Interface changes in a nanobody directed at a Henriciella DUF1697 protein

The starting design is a 126-residue nanobody that sits against its target, a DUF1697 domain-containing protein from Henriciella, mainly through CDR3. All structures and binding outcomes described here are computed, and none comes from an experiment.

Target sequence: MNQWVVFLRGVNVGGNNKLPMKPLRDAMEAAGFEDVQTYIQSGNIVFRSSHASADAVGKAVTKLIEGAFGFAPRSHVRSADQLSRAIADNPFATKAQNDPKTVHVFFLAEAPGHKADLDAIYDLRAKSERTELIDDVFYLYAPDGIGRSKLVAQIEKWIPVPMTERNLRTVLAVHAMAATEGS

Starting nanobody: EVQLVESGGGLVQAGDSLRLSCTASGRTDSIYAMAWFRQAPGKEREFVSVINMKNGGPDYADSVRGRFSISADSAKNTVYLQMNSLKPEDTAVYYCAVQTRSLLPEIEDDSYYGHWGQGTQVTVSS

The predicted pose of the binder on its target:
Amino acid sequence: MNQWVVFLRGVNVGGNNKLPMKPLRDAMEAAGFEDVQTYIQSGNIVFRSSHASADAVGKAVTKLIEGAFGFAPRSHVRSADQLSRAIADNPFATKAQNDPKTVHVFFLAEAPGHKADLDAIYDLRAKSERTELIDDVFYLYAPDGIGRSKLVAQIEKWIPVPMTERNLRTVLAVHAMAATEGS
Amino acid sequence: EVQLVESGGGLVQAGDSLRLSCTASGRTDSIYAMAWFRQAPGKEREFVSVINMKNGGPDYADSVRGRFSISADSAKNTVYLQMNSLKPEDTAVYYCAVQTRSLLPEIEDDSYYGHWGQGTQVTVSS
């Protein structure tokens, strides 16, 4: 039995892709996922499963949501250990010590390799923004928020792999939920 | 450049209703969604409600779902928050905020909102 974290892409976004969290937890438990927890409305799910891989977990979750709720959001899956590693690798932990919402963590479906145009990303940064790509995680320090960020508006053009983003406060809360289950 | 003006705050008793409004001016053609956040003394700013200005689709924080209702007059670039069955826990400064981008992943994350009002105080006494 492994501890898994799923970040859903594009749920509960301004009247689109409605996914009530309690019915989701109930449907997942009925389908055999164990100790299902969710955090806020953006589709952050922590659970245990005997599925052999992240790919198997992601397909199972997306299929369940399609059957029960009528749409198929992409599932970005991390093991509890992978999530711990992503947090430990965050190069902006000191900068965001007192305000973790200033760090935005983009979970990529795969390490982009040569597909990423990091020079283009660098050129799009605001003066206050800092970035780092580490394996399949892209970190953005944005102390002024991302509501006007040119980089965020174009990130999928220059890092063309499926992705979903969460701020670090959400990531830390989800990690704490996964750690509690593992203790 | 988008400017936001909130109004309608005040002092009310528990169980009362209050209606907030927020009007956007300036470059309003770029507005995708308008939202309400609130901040109580000593607490972090938290999401209350959002409405998609393109399709009218609303969403709510669980703590207000069923009691609060958001609506929009898109012709006036104005949103309303109808707050019913008010509780002392609803006491806060209420802020209007705007997204000018579609499909940001976390509607509850205030860092996604690029334009903010000055806030209006709502106080609910027992």

Residues are numbered sequentially along each chain, not by an antibody scheme. Binder S111 and G114 hydrogen-bond through their backbones to the target's I146–R148 loop, while binder E106, D109 and Y112 engage the E165–N167 strand. Binder L103, I107 and N52 rest against the target's V13–G14 loop, and binder E44 and D110 form salt bridges with target R169 and K101, respectively. Each mutant is built on and compared with the template, the best design so far.

1. L103D, in CDR3, leaves predicted affinity about the same. The leucine lies against target V13, whereas the aspartate finds no stable partner. Binder R101 also exchanges some backbone hydrogen bonds for contact with target V152. The leucine seems dispensable at this stage, and the change is not kept.

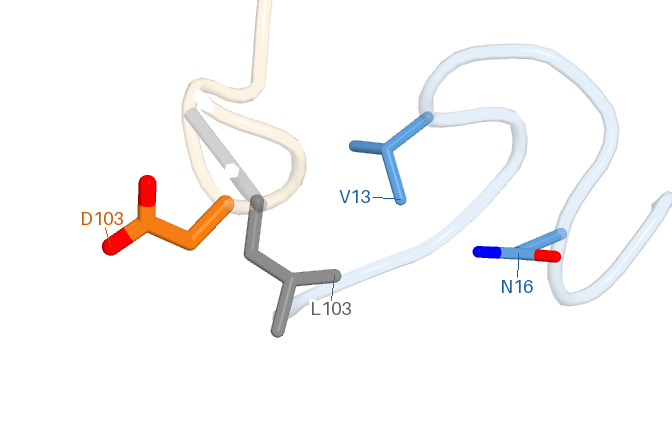
L103D beside target V13 and N16, with the old side chain in gray, the new one in orange and target residues in blue. Throughout, dashed lines are the polar contacts of just the one model drawn; the text follows the consensus of the predictions, so the two can differ.

2. With G57Q, in CDR2, the modelled interface is essentially unchanged. Glutamine reaches target G15, which the glycine only grazes. Binder N55 gains a hydrogen bond to the backbone of target G14, but E106 loses its bond to that of target N167. The template stands.

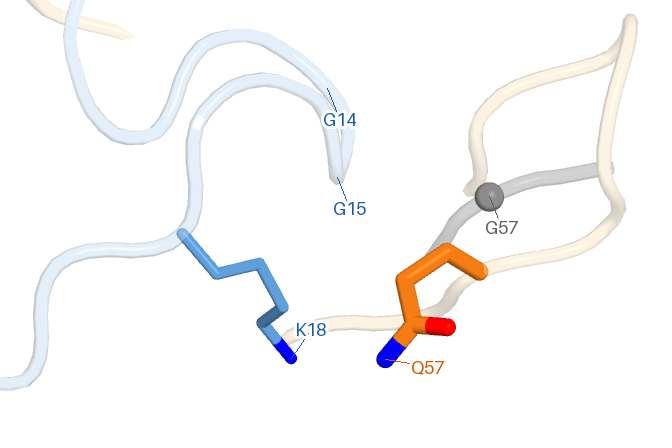
G57Q with target G14, G15 and K18.

3. G57S, L103T and H115D together are predicted to bind about as well as the template. In CDR3, D115 turns a hydrogen bond with target R148 into a salt bridge, while T103 gives up target V13 and only brushes R9. Serine, like glycine, hardly reaches the target's G14–K18 loop. Gains and losses may cancel, and none of the changes is retained.

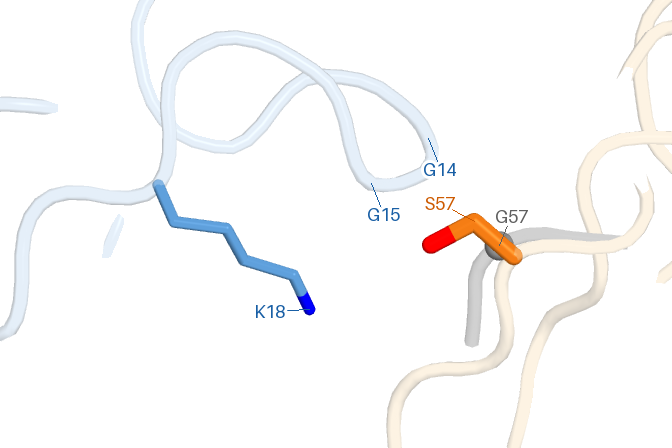
G57S with target G14, G15 and K18.

4. Predicted affinity rises with G57F, P105D and H115D. In CDR3, the lightly touching proline gives way to an aspartate that forms salt bridges with target R9 and R166 and hydrogen-bonds to T164 and the G10 backbone. A carboxylate suits this basic, polar site. F57 lies against target G15 and K18, and D115 again pairs with target R148. D105 is a plausible main contributor, although this mutant does not isolate it. All three changes enter the template.

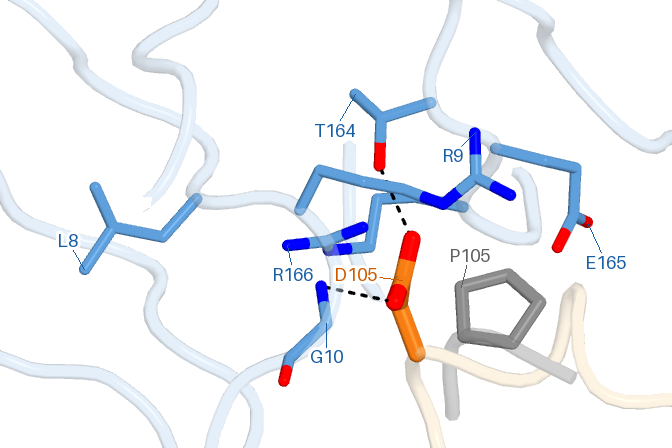
P105D among target R9, G10, T164 and R166.

5. The combination of N55S in CDR2 with E106Y and E108F in CDR3 is predicted to weaken binding. Y106 hydrogen-bonds along target T164–R166, and F108 gains contact with target N12, Q41 and S42. However, the glutamate's bonds to target N167 and T170 disappear, as do the N55 bond to target G14 and the D105 salt bridge with target R166. The rings may compensate poorly for these polar contacts, and the template is retained.

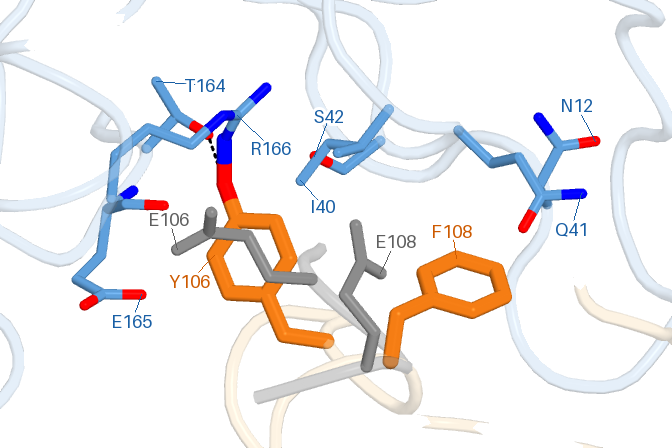
E106Y and E108F near target N12, Q41, S42 and T164–R166.

6. The modelled interface deteriorates with N52L, in CDR2. Leucine sits more closely against target G14 than the asparagine does, so the contacts do not explain the result. One possibility is that a polar side chain better suits this loop's exposed backbone. N52 stays.

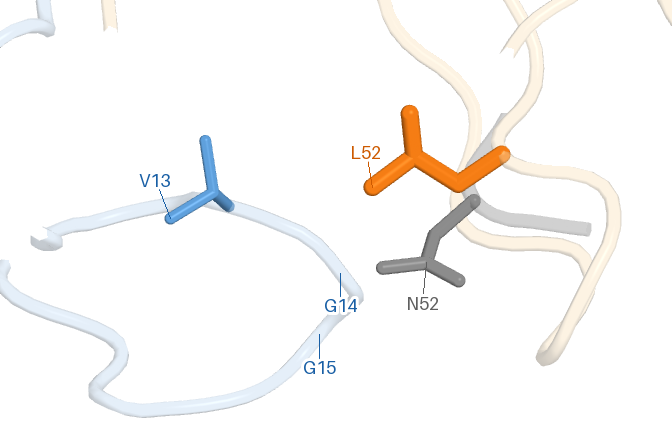
N52L beside target V13, G14 and G15.

7. R101Y, in CDR3, is predicted to strengthen binding. Arginine hydrogen-bonds to the backbone of target G147 and touches A153; tyrosine loses that bond but covers both V152 and A153. A ring may suit this nonpolar helix surface better, and it removes a positive charge near target R148, which now pairs with binder E1. Binder Y32 and V50 also gain contacts with target G14 and V13, although E44 loses its salt bridge. The mutant becomes the template.

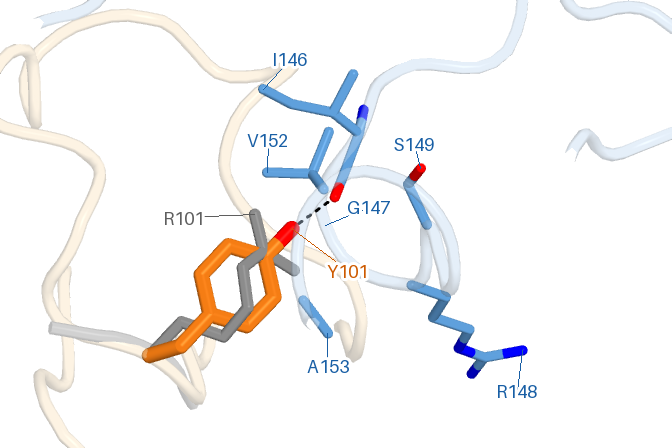
R101Y with target I146–S149, V152 and A153.

8. Predicted affinity holds roughly steady with P58W and D59L in CDR2 and Y101S in CDR3. Serine gives up the ring's contact with target V152 and A153, and W58 loses the backbone hydrogen bond to target K18. Meanwhile, L59 settles against target Q41, and binder N52 bonds to the backbone of target G15. These gains may offset the losses, so the tyrosine does not appear indispensable. The changes are set aside.

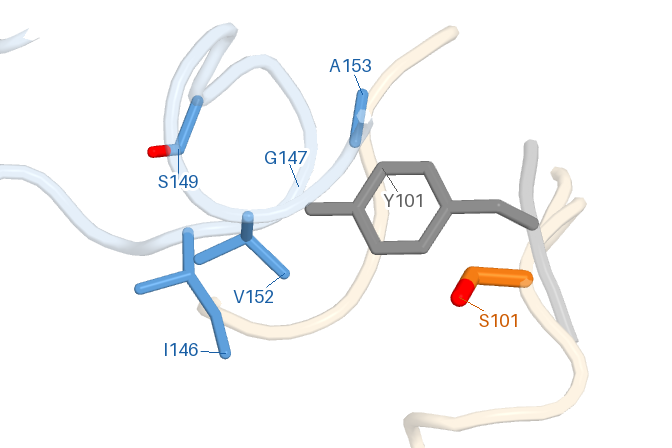
Y101S with target I146, G147, S149, V152 and A153.

9. Y112R, in CDR3, makes little difference to the modelled interface. Tyrosine lies against target H104, I146, E165 and N167, hydrogen-bonding to all but I146. Arginine keeps the I146 contact and forms a salt bridge with E165, while binder E44 regains target R169. Charge pairing apparently can replace the tyrosine's network, but the template keeps Y112.

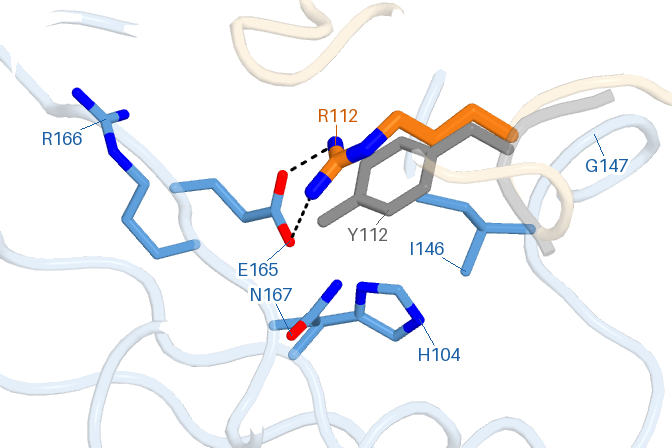
Y112R among target H104, I146, E165 and N167.

10. With Y101M, D105L and G114T, all in CDR3, predicted affinity falls sharply. The mutant cannot be placed reliably on the target, so its contacts are unknown. In the template, Y101 covers target V152 and A153, D105 pairs with target R166, and G114 makes a backbone hydrogen bond to target R148. Disturbing any of these could contribute, and all three changes are discarded.

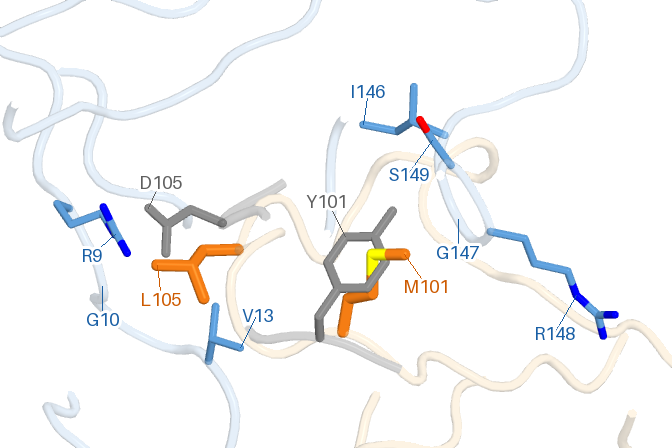
D105L and Y101M with target R9, G10, V13 and I146–S149.

11. Y32T in CDR1, combined with D105G and G114D, is predicted to bind far worse. No dependable binding arrangement emerges. The changes remove the ring that contacts target G14 and the carboxylate that bonds to target G10, T164 and R166, and they add a side chain beside target R148. As in mutant 10, positions 105 and 114 change together, so their effects cannot be separated. The template is unchanged.

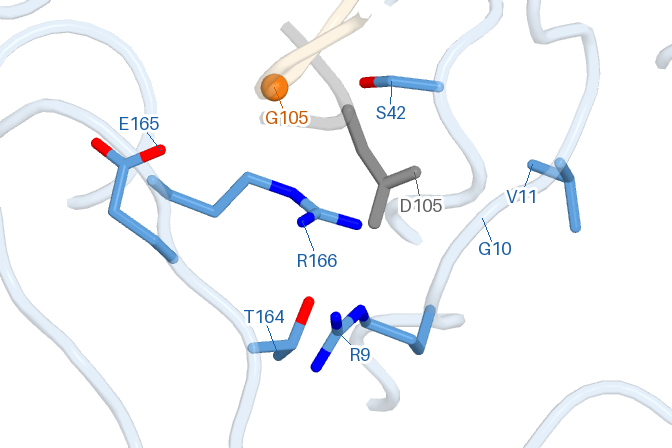
D105G with target R9, G10, T164 and R166.

12. The CDR3 changes L103R, D105L and I107A are predicted to weaken binding. R103 gains a salt bridge with target E156 but lies near the like-charged R9. L105 loses the aspartate's polar network, and A107 no longer reaches target V13. The mutant is not kept. Because a bound arrangement survives here, D105L alone probably does not account for the collapse of mutant 10.

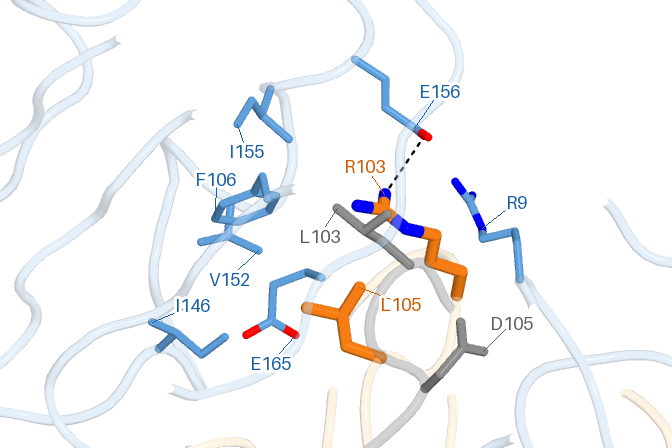
L103R and D105L near target R9, F106, E156 and E165.

13. Predicted affinity falls with D59M in CDR2 and Y112M and Y113T in CDR3. M59 gains contact with target N12, V13 and Q41, but M112 loses the tyrosine's network and only skims target I146 and G147. Position 113 remains peripheral. Binder E1, Y32 and P58 also lose polar contacts, though Y32, E44 and Y60 gain others. No single cause stands out, and the template remains.

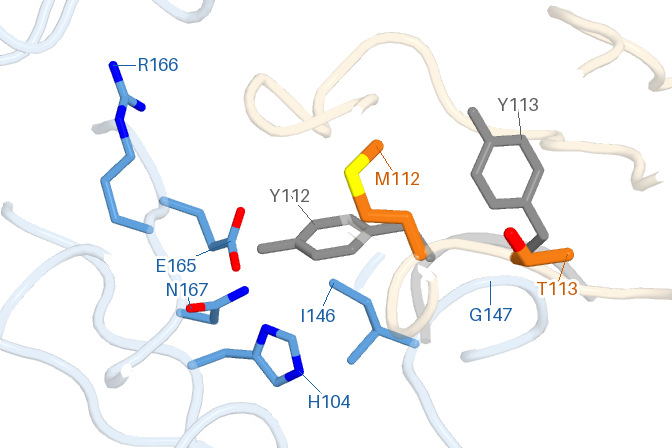
Y112M and Y113T with target H104, I146, G147 and E165.

14. The modelled interface deteriorates when Y101F, D110K and Y112F are combined in CDR3. Both phenylalanines keep much of the tyrosines' nonpolar contact, although F112 lacks the hydrogen bonds. K110 abolishes the salt bridge with target K101, and binder D109 loses its own with target R169. Reversing a charge opposite a lysine is a plausible cause, but it is not tested alone. None of these changes is adopted.

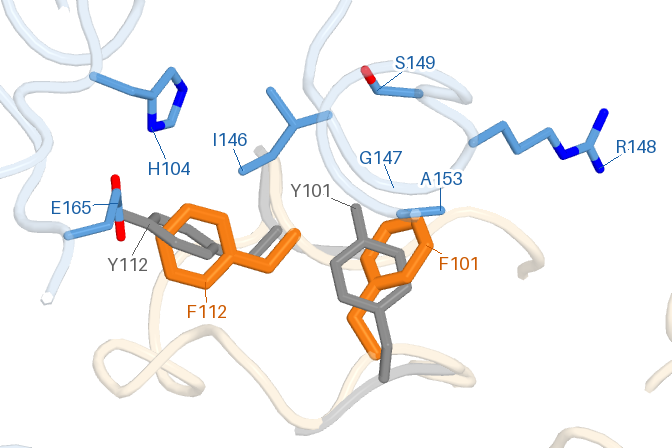
Y112F and Y101F with target H104, I146, G147, A153 and E165.

15. F57W, Y112T and Y113L together are predicted to bind better. W57 lies against target K18, T112 retains only the contact with target I146, and L113 remains marginal. The changed residues thus make fewer contacts, which does not explain the gain. It may come from resettling elsewhere: binder Y101 reaches target R148, L103 meets target E156, and E44 recovers its salt bridge with target R169. This mutant becomes the template.

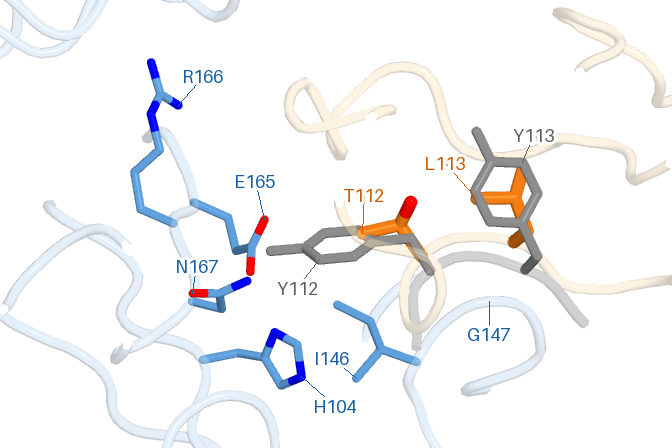
Y112T and Y113L with target H104, I146, G147 and E165.

16. S111N, in CDR3, has no appreciable effect on predicted affinity. Asparagine preserves the backbone hydrogen bonds to target I146 and G147, and adds contact with target G145 and a bond to the backbone of target K101. The main chain seems to matter most here, and serine is retained.

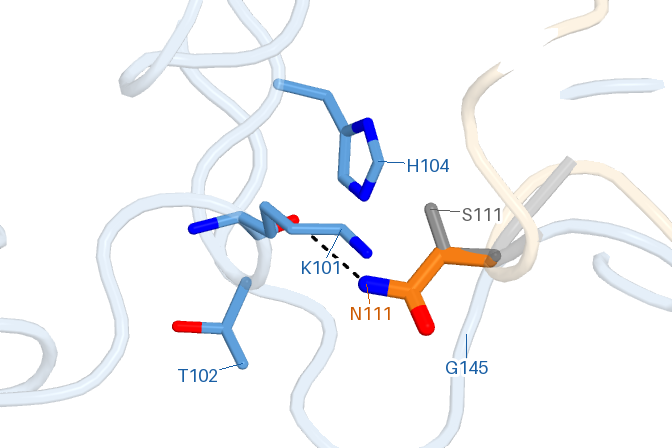
S111N with target K101, T102, H104 and G145.

17. G114L is predicted to weaken binding severely. The glycine's backbone hydrogen-bonds to target R148, whereas the leucine mutant yields no credible complex. Glycine may permit a close approach or a backbone conformation that other residues cannot. This single change suggests that replacing G114 also contributes to the outcomes of mutants 10 and 11. Glycine stays.

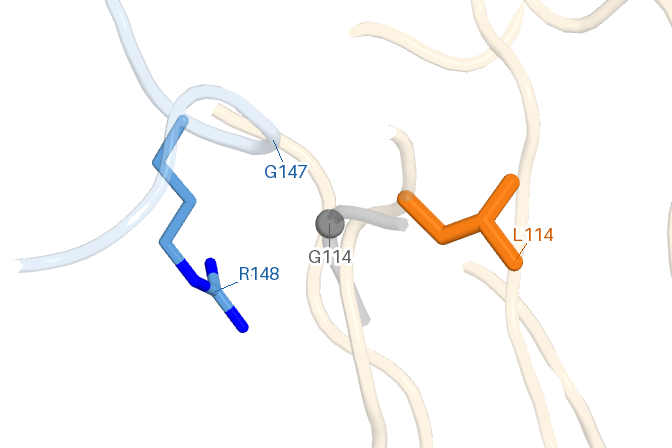
G114L beside target G147 and R148.

The best design overall is mutant 15, which carries G57W, R101Y, P105D, Y112T, Y113L and H115D relative to the start. It is predicted to bind far better than the starting nanobody, and its interface is modelled with confidence.

Final nanobody: EVQLVESGGGLVQAGDSLRLSCTASGRTDSIYAMAWFRQAPGKEREFVSVINMKNGWPDYADSVRGRFSISADSAKNTVYLQMNSLKPEDTAVYYCAVQTYSLLDEIEDDSTLGDWGQGTQVTVSS

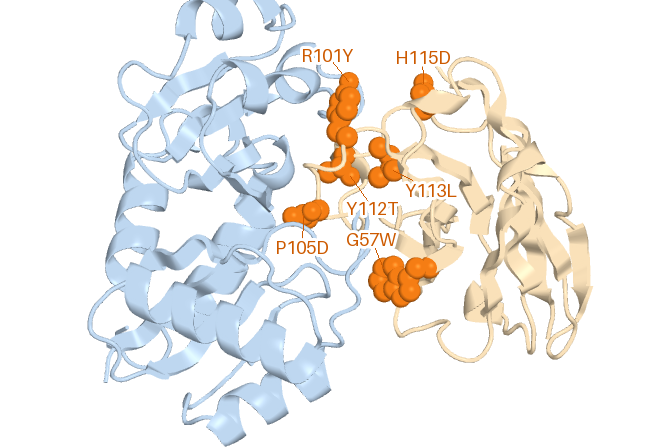
The final complex, with the target in pale blue, the binder in pale orange and side chains that differ from the start as orange spheres.

Against this target, the predictions favor a CDR3 that follows the I146–R148 loop through backbone bonds from binder positions 111 and 114, with glycine at 114. They favor acidic side chains facing the target's basic residues: D105 at the R9/R166 site, D110 at K101 and D115 at R148, with E106 bonding to target N167 and T170. Support for these acids comes from contacts and combined changes only. At binder position 101, tyrosine is preferred to arginine beside the target's V152–A153 surface. Along the target's V13–K18 loop, the favored designs place isoleucine at 107, asparagine at 52 and an aromatic ring at 57. Position 112 accepts tyrosine, arginine or threonine, each touching target I146.

The predictions argue most clearly against replacing G114, and also against leucine at 52. More tentatively, they disfavor removing the acid at 105, reversing the charge at 110, and exchanging the glutamates at 106 and 108 for aromatic rings.